A tryptophan sits on a strand of this target, offering a broad aromatic face where most of its neighbors are polar or charged. Two arginines and a tyrosine share the sheet with it, and a nearby helix adds a greasy patch edged by a glutamine. The target is a HicA-family toxin from Actinomycetes, the toxin half of a toxin-antitoxin pair; toxins of this family typically cut RNA. The binder is a nanobody. Structures and outcomes alike were computed, not measured: they are what a structure prediction model expects, and real binding may differ.

Target sequence: MTKRKDLIKTLSKHAQDNGLNMRVTEGKNHTRIWIGDKYTTIPRHTEIPNQFAKAILKQIGIEP
Starting nanobody: QVQLVESGGGSVQAGGSLRLSCAASGSISSFDMMGWYRQAPGKQRELVAAILSDGSTKYADFVKGRFTISRDNAKNTVYLQMNSLKPEDTAVYYCKAQEPARIPIGSLNSYWGQGTQVTVSS

A model of the two together, with the target as the first chain:
């Protein structure tokens, strides 16, 4: 499991490290996130399955 | 299985207009984001416009008010009205649709269309 707040920190660091604009908008069931031209959503749960967190990172372009 | 089918591409003179359509078919779930990306030869795919399920939109800076994105949720279709076209807009335009994050476990599914060619002549 991955903590939702740690995932958001990872996304924020990626945006800062790459000089990209990050926008976070809270919805009813999801947190909506734009980083540059890439879009992802995060479930509004304290913990997120690791494979789901990997998919979120991939949608933003954070892959080794 | 979801399929995205683009239409409306073609050739047009500079200053002209085109309207792209992208219809989703198959076992359709609700999409949060629908949008358009483009790729010119030798370049990376770049966002053109996106529209979210709440109606909010995002446009690339190069659009400069020339393009308008819209969606018809009843038809699971997204449109891109392209006005004042320039030769620099020449590219393959791809439709993208993205499901909202859902628990329990599944991938965050996103889908791409096959692309439609837009060619703008001077």
């Amino acid at each position: 499991m991955t903590k939702r707040k740690d995932l958001i920190k990872t996304l924020s660091k990626h945006a800062q490290d790459n000089g990209l604009n990050m926008r976070v908008t809270e919805g009813k069931n999801h947190t909506r996130i734009w980083i540059g031209d890439k879009y992802t959503t995060i479930p509004r749960h304290t913990e997120i399955p690791n494979q789901f967190a990997k998919a979120i990172l991939k949608q933003i372009g954070i892959e080794p | 299985q979801v399929q995205l089918v683009e239409s409306g591409g073609g050739s047009v003179q500079a200053g002209g207009s085109l309207r792209l359509s992208c219809a989703a078919s198959g076992s359709i779930s609700s999409f949060d984001m629908m949008g358009w990306y483009r790729q010119a030869p030798g370049k990376q795919r770049e966002l053109v416009a996106a529209i979210l399920s709440d109606g909010s939109t995002k446009y690339a800076d190069f659009v400069k008010g020339r393009f308008t994105i819209s969606r018809d949720n009843a038809k699971n279709t997204v449109y891109l009205q392209m006005n004042s076209l320039k030769p620099e807009d020449t590219a393959v335009y791809y439709c993208k649709a993205q499901e909202p994050a859902r628990i329990p476990i599944g991938s965050l599914n996103s889908y791409w269309g096959q692309g439609t060619q837009v060619t703008v002549s001077s």

Numbering runs sequentially along each chain. In the starting model, the tryptophan, Trp34, met the binder's Leu47, Ala50 and Lys58. The target's Arg32 faced Asp32 in CDR1 and Asp54 in CDR2, while Tyr39 met residues from all three loops. CDR3 reached across to the helix, where its Leu108 packed against Phe52, Ala55, Ile56 and Gln59. Each trial below was built on the best design so far, called the current lead.

Trial 1 combined D32E in CDR1, S56V in CDR2 and I103V in CDR3, and the trio was predicted to stabilize the complex. Glu32 kept the salt bridge to the target's Arg32 and the hydrogen bond to Tyr39, and added packing on Thr41. Val56 made only a slight contact with Arg32, where Ser56 had made none that held. Val103 still packed on Pro43, His45 and Phe52 but gave up Pro49. The longer acid probably reached a little further without losing its charge pairing, though the three substitutions were not separated. All three were carried forward.

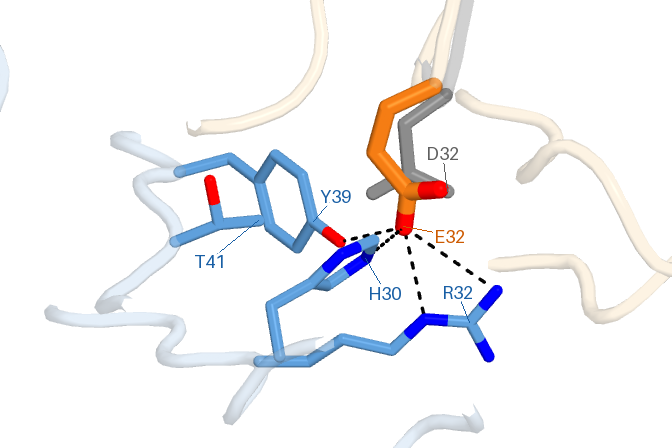
Close-up of D32E near the target's His30, Arg32, Tyr39 and Thr41, with the old side chain in gray, the new one in orange and the target's residues in blue. The close-ups each come from a single predicted structure, whose polar contacts are dashed; the discussion ignores those that don't recur across predictions.

Trial 2 made one substitution, K58R in CDR2, and predicted affinity was essentially unchanged. Lys58 had packed on the target's Trp34. Arg58 did the same and added a hydrogen bond to the backbone of Gly36, but its positive charge lay close to that of the target's Arg23. The gain and the like-charge proximity may have offset each other. The current lead kept its lysine.

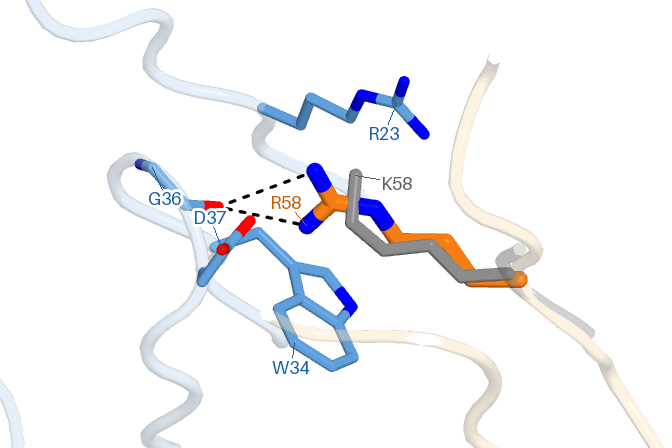
Close-up of K58R near the target's Arg23, Trp34, Gly36 and Asp37.

Trial 3 tested E99N in CDR3, and the variant ranked higher than the current lead. Glu99 had made no lasting contact with the target. Asn99 formed hydrogen bonds to the target's Thr41 and Gln59, and the neighboring Gln98 also gained a hydrogen bond and packing at Gln59. A neutral amide probably suits these two polar, uncharged partners better than a carboxylate does. With only one substitution made, the predicted gain belongs to Asn99, which joined the lead.

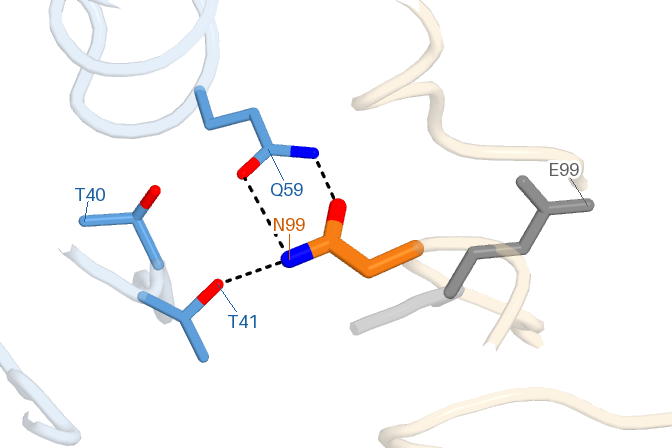
Close-up of E99N near the target's Thr40, Thr41 and Gln59.

Trial 4 paired L52I with D54R, both in CDR2, and was predicted to destabilize the complex severely. In the current lead, Leu52 packed on the target's Arg32 and Tyr39, and Asp54 held a salt bridge to Arg32. The model gave no dependable placement for the variant, so its new contacts cannot be read. Putting an arginine where an acid had faced Arg32 would be expected to replace attraction with repulsion, but the share due to Ile52 is unknown. The lead stood.

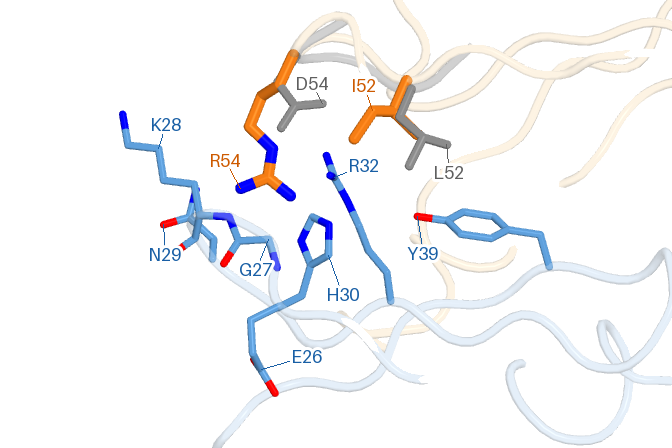
Close-up of L52I and D54R, with the variant laid onto the earlier design's pose, near the target's Arg32, Tyr39, His30 and the residues from Glu26 to Asn29.

Trial 5 brought together E32Q in CDR1 with Q98N and L108M in CDR3, and predicted affinity fell sharply. Glu32 had bridged to the target's Arg32 and hydrogen-bonded to His30 and Tyr39. Gln98 had bonded to Gln59 and to the backbone of Tyr39, while Leu108 had packed on Phe52, Ala55 and Ile56. Here too the predicted pose was unreliable. Gln32 cannot supply the negative charge that paired with Arg32, a likely cost, but the three substitutions remain entangled. None was kept.

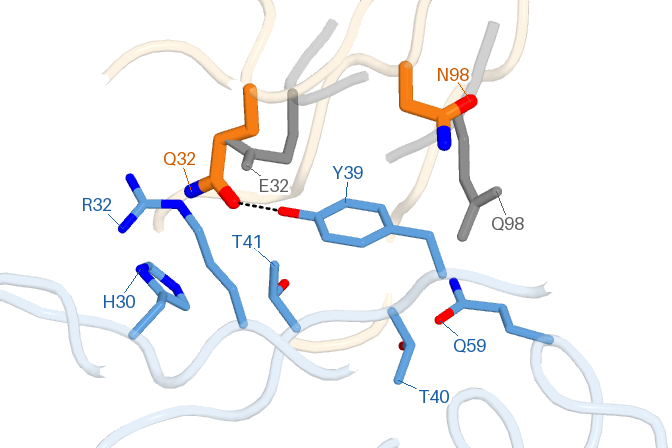
Close-up of E32Q and Q98N near the target's His30, Arg32, Tyr39, Thr40, Thr41 and Gln59.

Trial 6 changed a single CDR2 residue, A50I, and was expected to hurt binding badly. Ile50 still packed on the target's Trp34, as Ala50 had. Around it, however, Leu47 lost both its packing on Trp34 and its backbone hydrogen bond to Asp37, although Leu52 gained contact with Trp34 and Lys58 bonded to the backbone of Gly36. The bulkier side chain may have crowded its neighbors at the tryptophan. Alanine stayed in the lead.

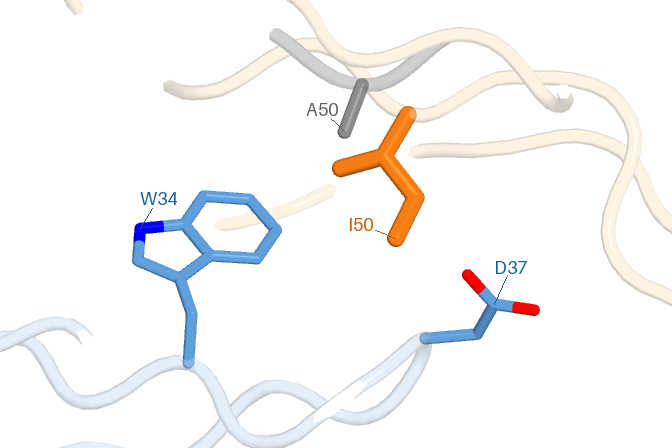
Close-up of A50I near the target's Trp34 and Asp37.

Trial 7 joined A50V in CDR2 to I105F and L108K in CDR3, and the combination ranked lower than the current lead. The binder's pose shifted. Val50 stayed on the target's Trp34, and Phe105 gained packing on Lys54, Ala55, Lys58 and Pro64, plus a backbone hydrogen bond to Gln51. Lys108, by contrast, kept none of the helix contacts Leu108 had made, and Gln98 lost its bond to Gln59. A charged lysine is probably a poor replacement for leucine on a greasy patch, but no one substitution can be blamed.

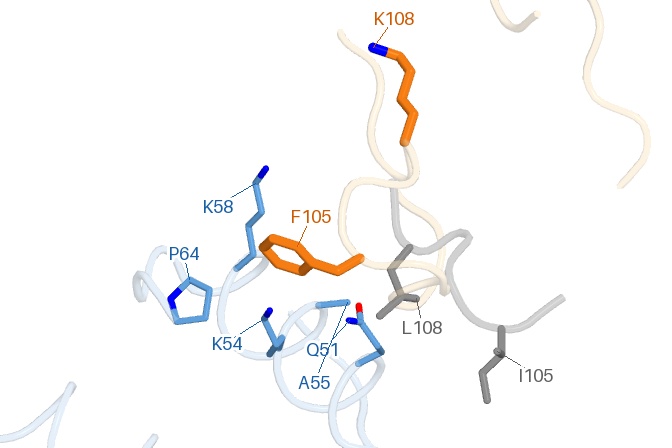
Close-up of I105F and L108K, with the old binder laid onto the new pose, near the target's Gln51, Lys54, Ala55, Lys58 and Pro64.

Trial 8 put D54E in CDR2 together with G106F in CDR3, a pair predicted to destabilize the complex strongly. Glu54 preserved the salt bridge to the target's Arg32, and Phe106 packed on Pro49 and Phe52, which Gly106 had hardly met. Meanwhile Gln98 lost its contacts with Gln59, and Asn99 its hydrogen bond to Thr41. The bulky phenylalanine may have disturbed the rest of CDR3, but the contacts do not fully explain so large a loss. The lead was unchanged.

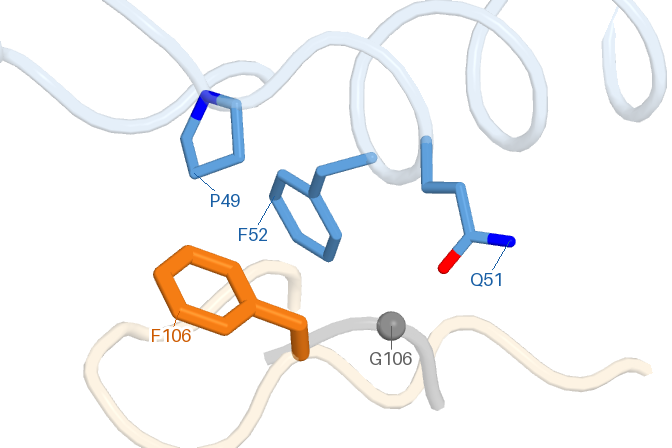
Close-up of G106F near the target's Pro49, Gln51 and Phe52.

Trial 9 returned to K58R in CDR2, now alongside S107L in CDR3, and this pair was expected to help. Arg58 packed on the target's Arg23 and Trp34 and bonded to the backbone of Gly36, still with a like charge close by at Arg23. Neither Ser107 nor Leu107 made a lasting contact. K58R alone had been neutral in an earlier background, so the gain may depend on Asn99 being present, on Leu107, or on both; the contacts do not decide it. Both substitutions entered the lead.

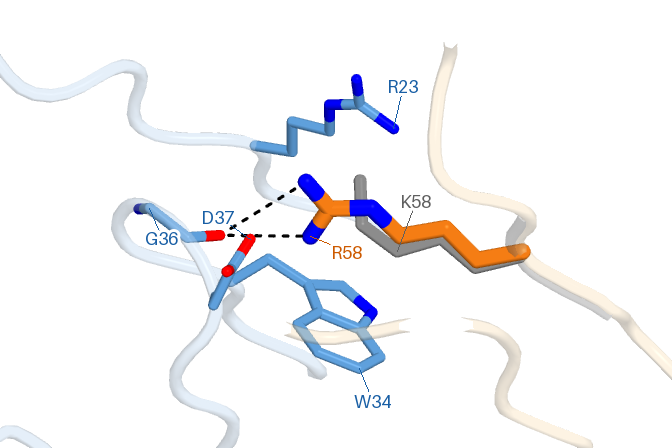
Close-up of K58R near the target's Arg23, Trp34, Gly36 and Asp37.

Trial 10 combined R58Y in CDR2 with I105Y and S110G in CDR3, and predicted affinity fell. Tyr58 hydrogen-bonded to the target's Arg23 and still packed on Trp34, but lost the bond to Gly36. Tyr105 exchanged packing on Pro49 and Phe52 for contacts with Lys54, Ala55, Lys58 and the backbone of Gln51. Gly110 lost a slight touch on Gln59. The pose moved, and Glu32 lost its salt bridge to Arg32, a plausible part of the cost. The lead kept its three original residues.

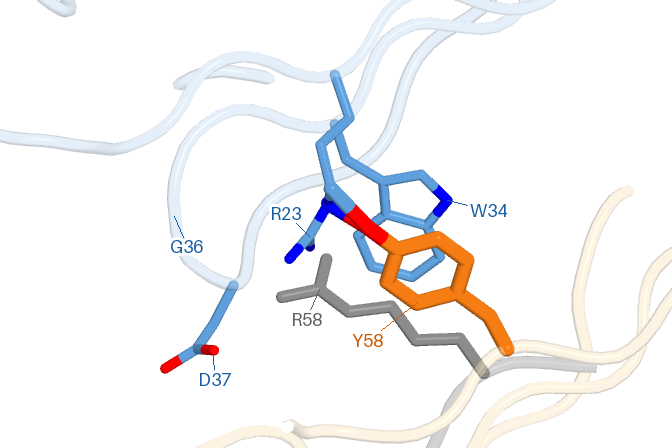
Close-up of R58Y near the target's Arg23, Trp34, Gly36 and Asp37.

Trial 11 tried L52Y alone in CDR2, and it was expected to hurt. Tyr52 kept Leu52's packing on the target's Arg32 and Tyr39 and even added a hydrogen bond to Trp34. Elsewhere, Arg58 lost its bond to the backbone of Gly36, and Gln98 its packing on Gln59. The larger ring may have cost more around it than it gained, so leucine remained.

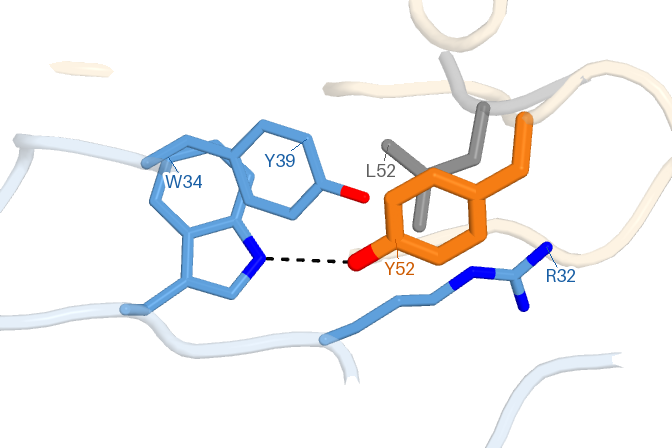
Close-up of L52Y near the target's Arg32, Trp34 and Tyr39.

Trial 12 grouped D54Y in CDR2 with P104N and N109K in CDR3, and a large predicted loss followed. Tyr54 packed on the target's Arg32 but had no salt bridge to offer it. Asn104 lost a faint contact with Phe52, while Lys109 touched Gln59 as lightly as Asn109 had. Losing the negative charge opposite Arg32 probably mattered, though the other two substitutions may have contributed. All three were dropped.

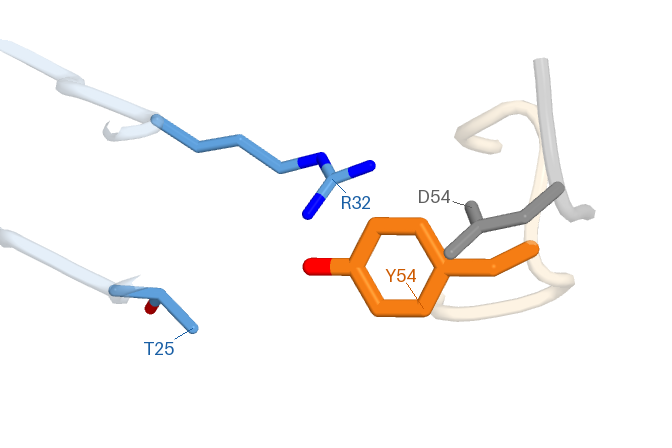
Close-up of D54Y near the target's Thr25 and Arg32.

Trial 13 placed the largest aromatic at the same CDR2 position, L52W, and was predicted to destabilize the complex severely. Trp52 packed on the target's Arg32, Trp34 and Tyr39 and hydrogen-bonded to Tyr39, more direct contact than Leu52 had made. Yet Arg58 lost its bond to Gly36, and Asn99 its bond to Thr41. Size is again the likely problem. Leu52 stayed.

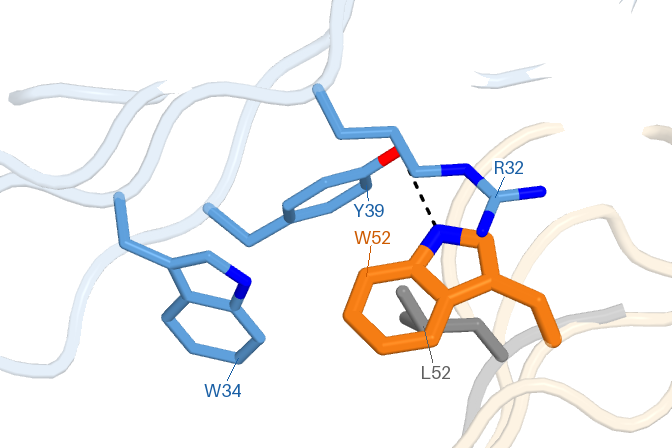
Close-up of L52W near the target's Arg32, Trp34 and Tyr39.

Trial 14 tested L52S with D54P in CDR2, and the double variant ranked far lower than the current lead. Ser52 had only a glancing contact with the target's Tyr39, and Pro54 packed on Arg32 without the salt bridge. Gln98 and Asn99 also lost hydrogen bonds, to Gln59 and Thr41 respectively. Greasy surface and negative charge were removed together, so their costs cannot be separated. The lead held.

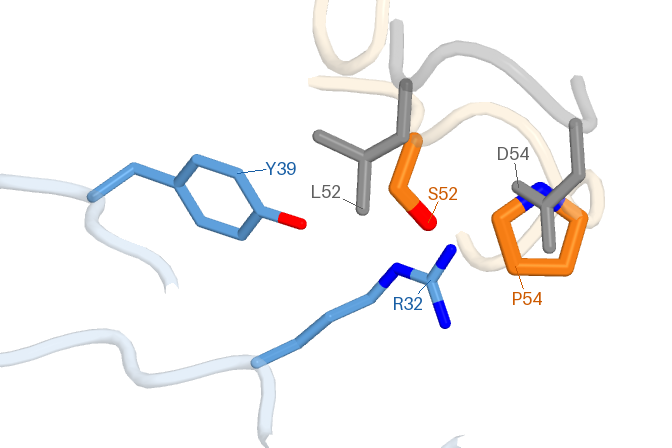
Close-up of L52S and D54P near the target's Arg32 and Tyr39.

Trial 15 joined L52T to R58D, both in CDR2, and predicted affinity dropped steeply. Asp58 formed a salt bridge with the target's Arg23, replacing a like-charge approach with an attraction. But it lost Arg58's packing on Trp34 and bond to Gly36, while Thr52 lost Tyr39. The shorter side chains probably gave up more contact than the new charge pair returned. Neither was adopted.

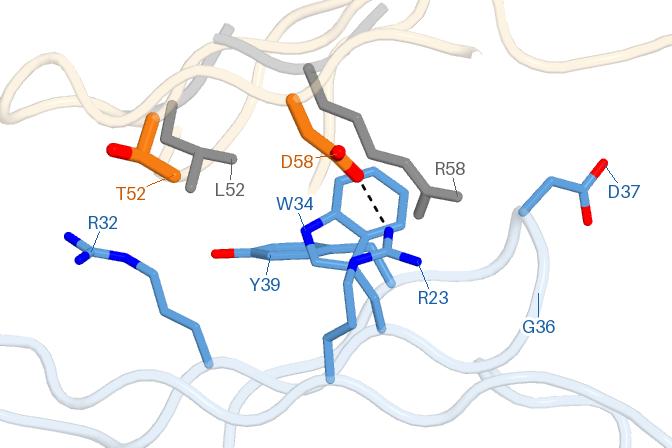
Close-up of R58D and L52T near the target's Arg23, Arg32, Trp34, Gly36, Asp37 and Tyr39.

Trial 16 paired Q98Y with N109S in CDR3 and was expected to hurt binding. Tyr98 packed on the target's Tyr39, Thr40, Thr41 and Gln59 and hydrogen-bonded to Thr41, but lost Gln98's bonds to Gln59 and to the backbone of Tyr39. Asn99 lost both of its hydrogen bonds, and Leu108 its packing on Phe52. Ser109 touched Gln59 as lightly as before. The bulkier Tyr98 may have displaced its neighbors. Gln98 and Asn109 were retained.

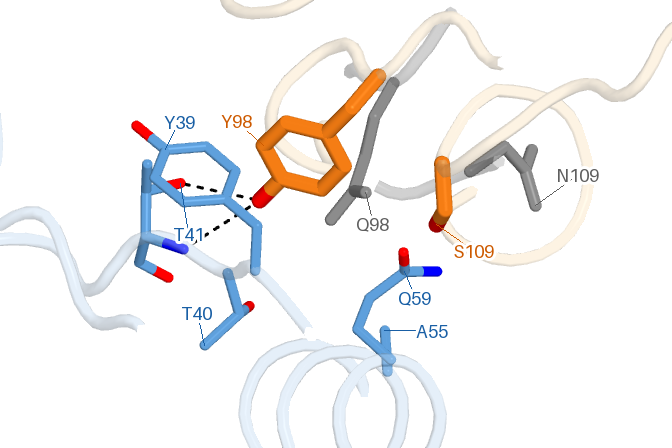
Close-up of Q98Y and N109S near the target's Tyr39, Thr40, Thr41, Ala55 and Gln59.

Trial 17 repeated L52T and R58D with V103S added in CDR3, and the triple variant was predicted to destabilize the complex severely. Val103 had packed on the target's Phe52, and a small polar serine would be expected to serve that ring less well. No trustworthy pose emerged, however, so the contacts cannot show what Ser103 did. The lead was left as it stood.

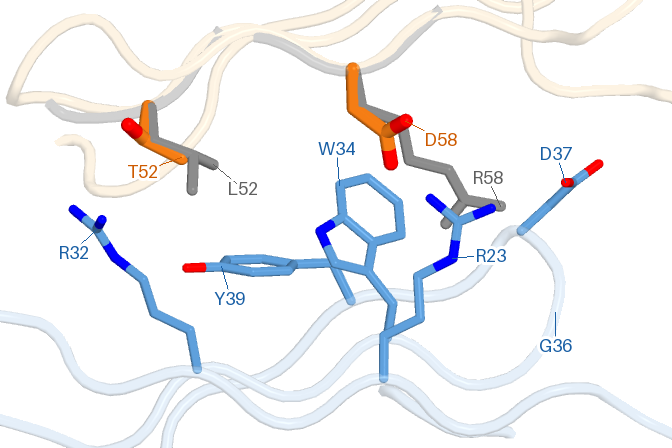
Close-up of R58D and L52T, with the variant laid onto the earlier design's pose, near the target's Arg23, Arg32, Trp34, Gly36, Asp37 and Tyr39.

The best design was therefore the one from trial 9, carrying D32E, S56V, K58R, E99N, I103V and S107L. It ranked far higher than the starting nanobody, with a confidently predicted interface.

Final design: QVQLVESGGGSVQAGGSLRLSCAASGSISSFEMMGWYRQAPGKQRELVAAILSDGVTRYADFVKGRFTISRDNAKNTVYLQMNSLKPEDTAVYYCKAQNPARVPIGLLNSYWGQGTQVTVSS

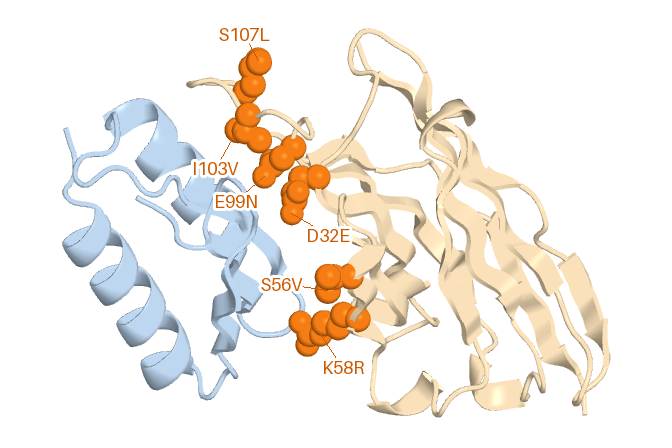
The whole final complex, with the target in pale blue, the binder in pale orange and the side chains that differ from the start as orange spheres.

For this target, the predictions favor acids facing Arg32: Glu32 in CDR1 and Asp54 in CDR2. Every variant that removed either charge ranked far lower, always with other substitutions present. Even Glu54, which kept the salt bridge, failed alongside G106F, so charge alone may not be enough.

Around Trp34 and Tyr39, they favor a close but uncrowded fit. Ala50 is best left small: isoleucine alone was costly, and valine appeared in a losing combination. Leu52 is best left as a medium-sized greasy residue, since tyrosine and tryptophan each hurt on their own, while isoleucine, serine and threonine were tried only in losing combinations. Arg58 is supported by its contacts with Trp34 and Gly36, although its benefit was never isolated.

In CDR3, the clearest lesson is Asn99, whose amide meets Thr41 and Gln59 and which helped by itself. Gln98 beside it is worth keeping, with the caution that its replacements were never tested alone. Toward the helix, greasy side chains at 103, 105 and 108 fit Phe52 and its surroundings. Polar, charged or bulkier aromatic replacements there appeared only in losing combinations.

What to avoid is a positive charge facing Arg32, extra bulk at 50 or 52, and judging a substitution by its new contacts alone: several variants gained contacts at the changed residue and were still predicted to bind less well.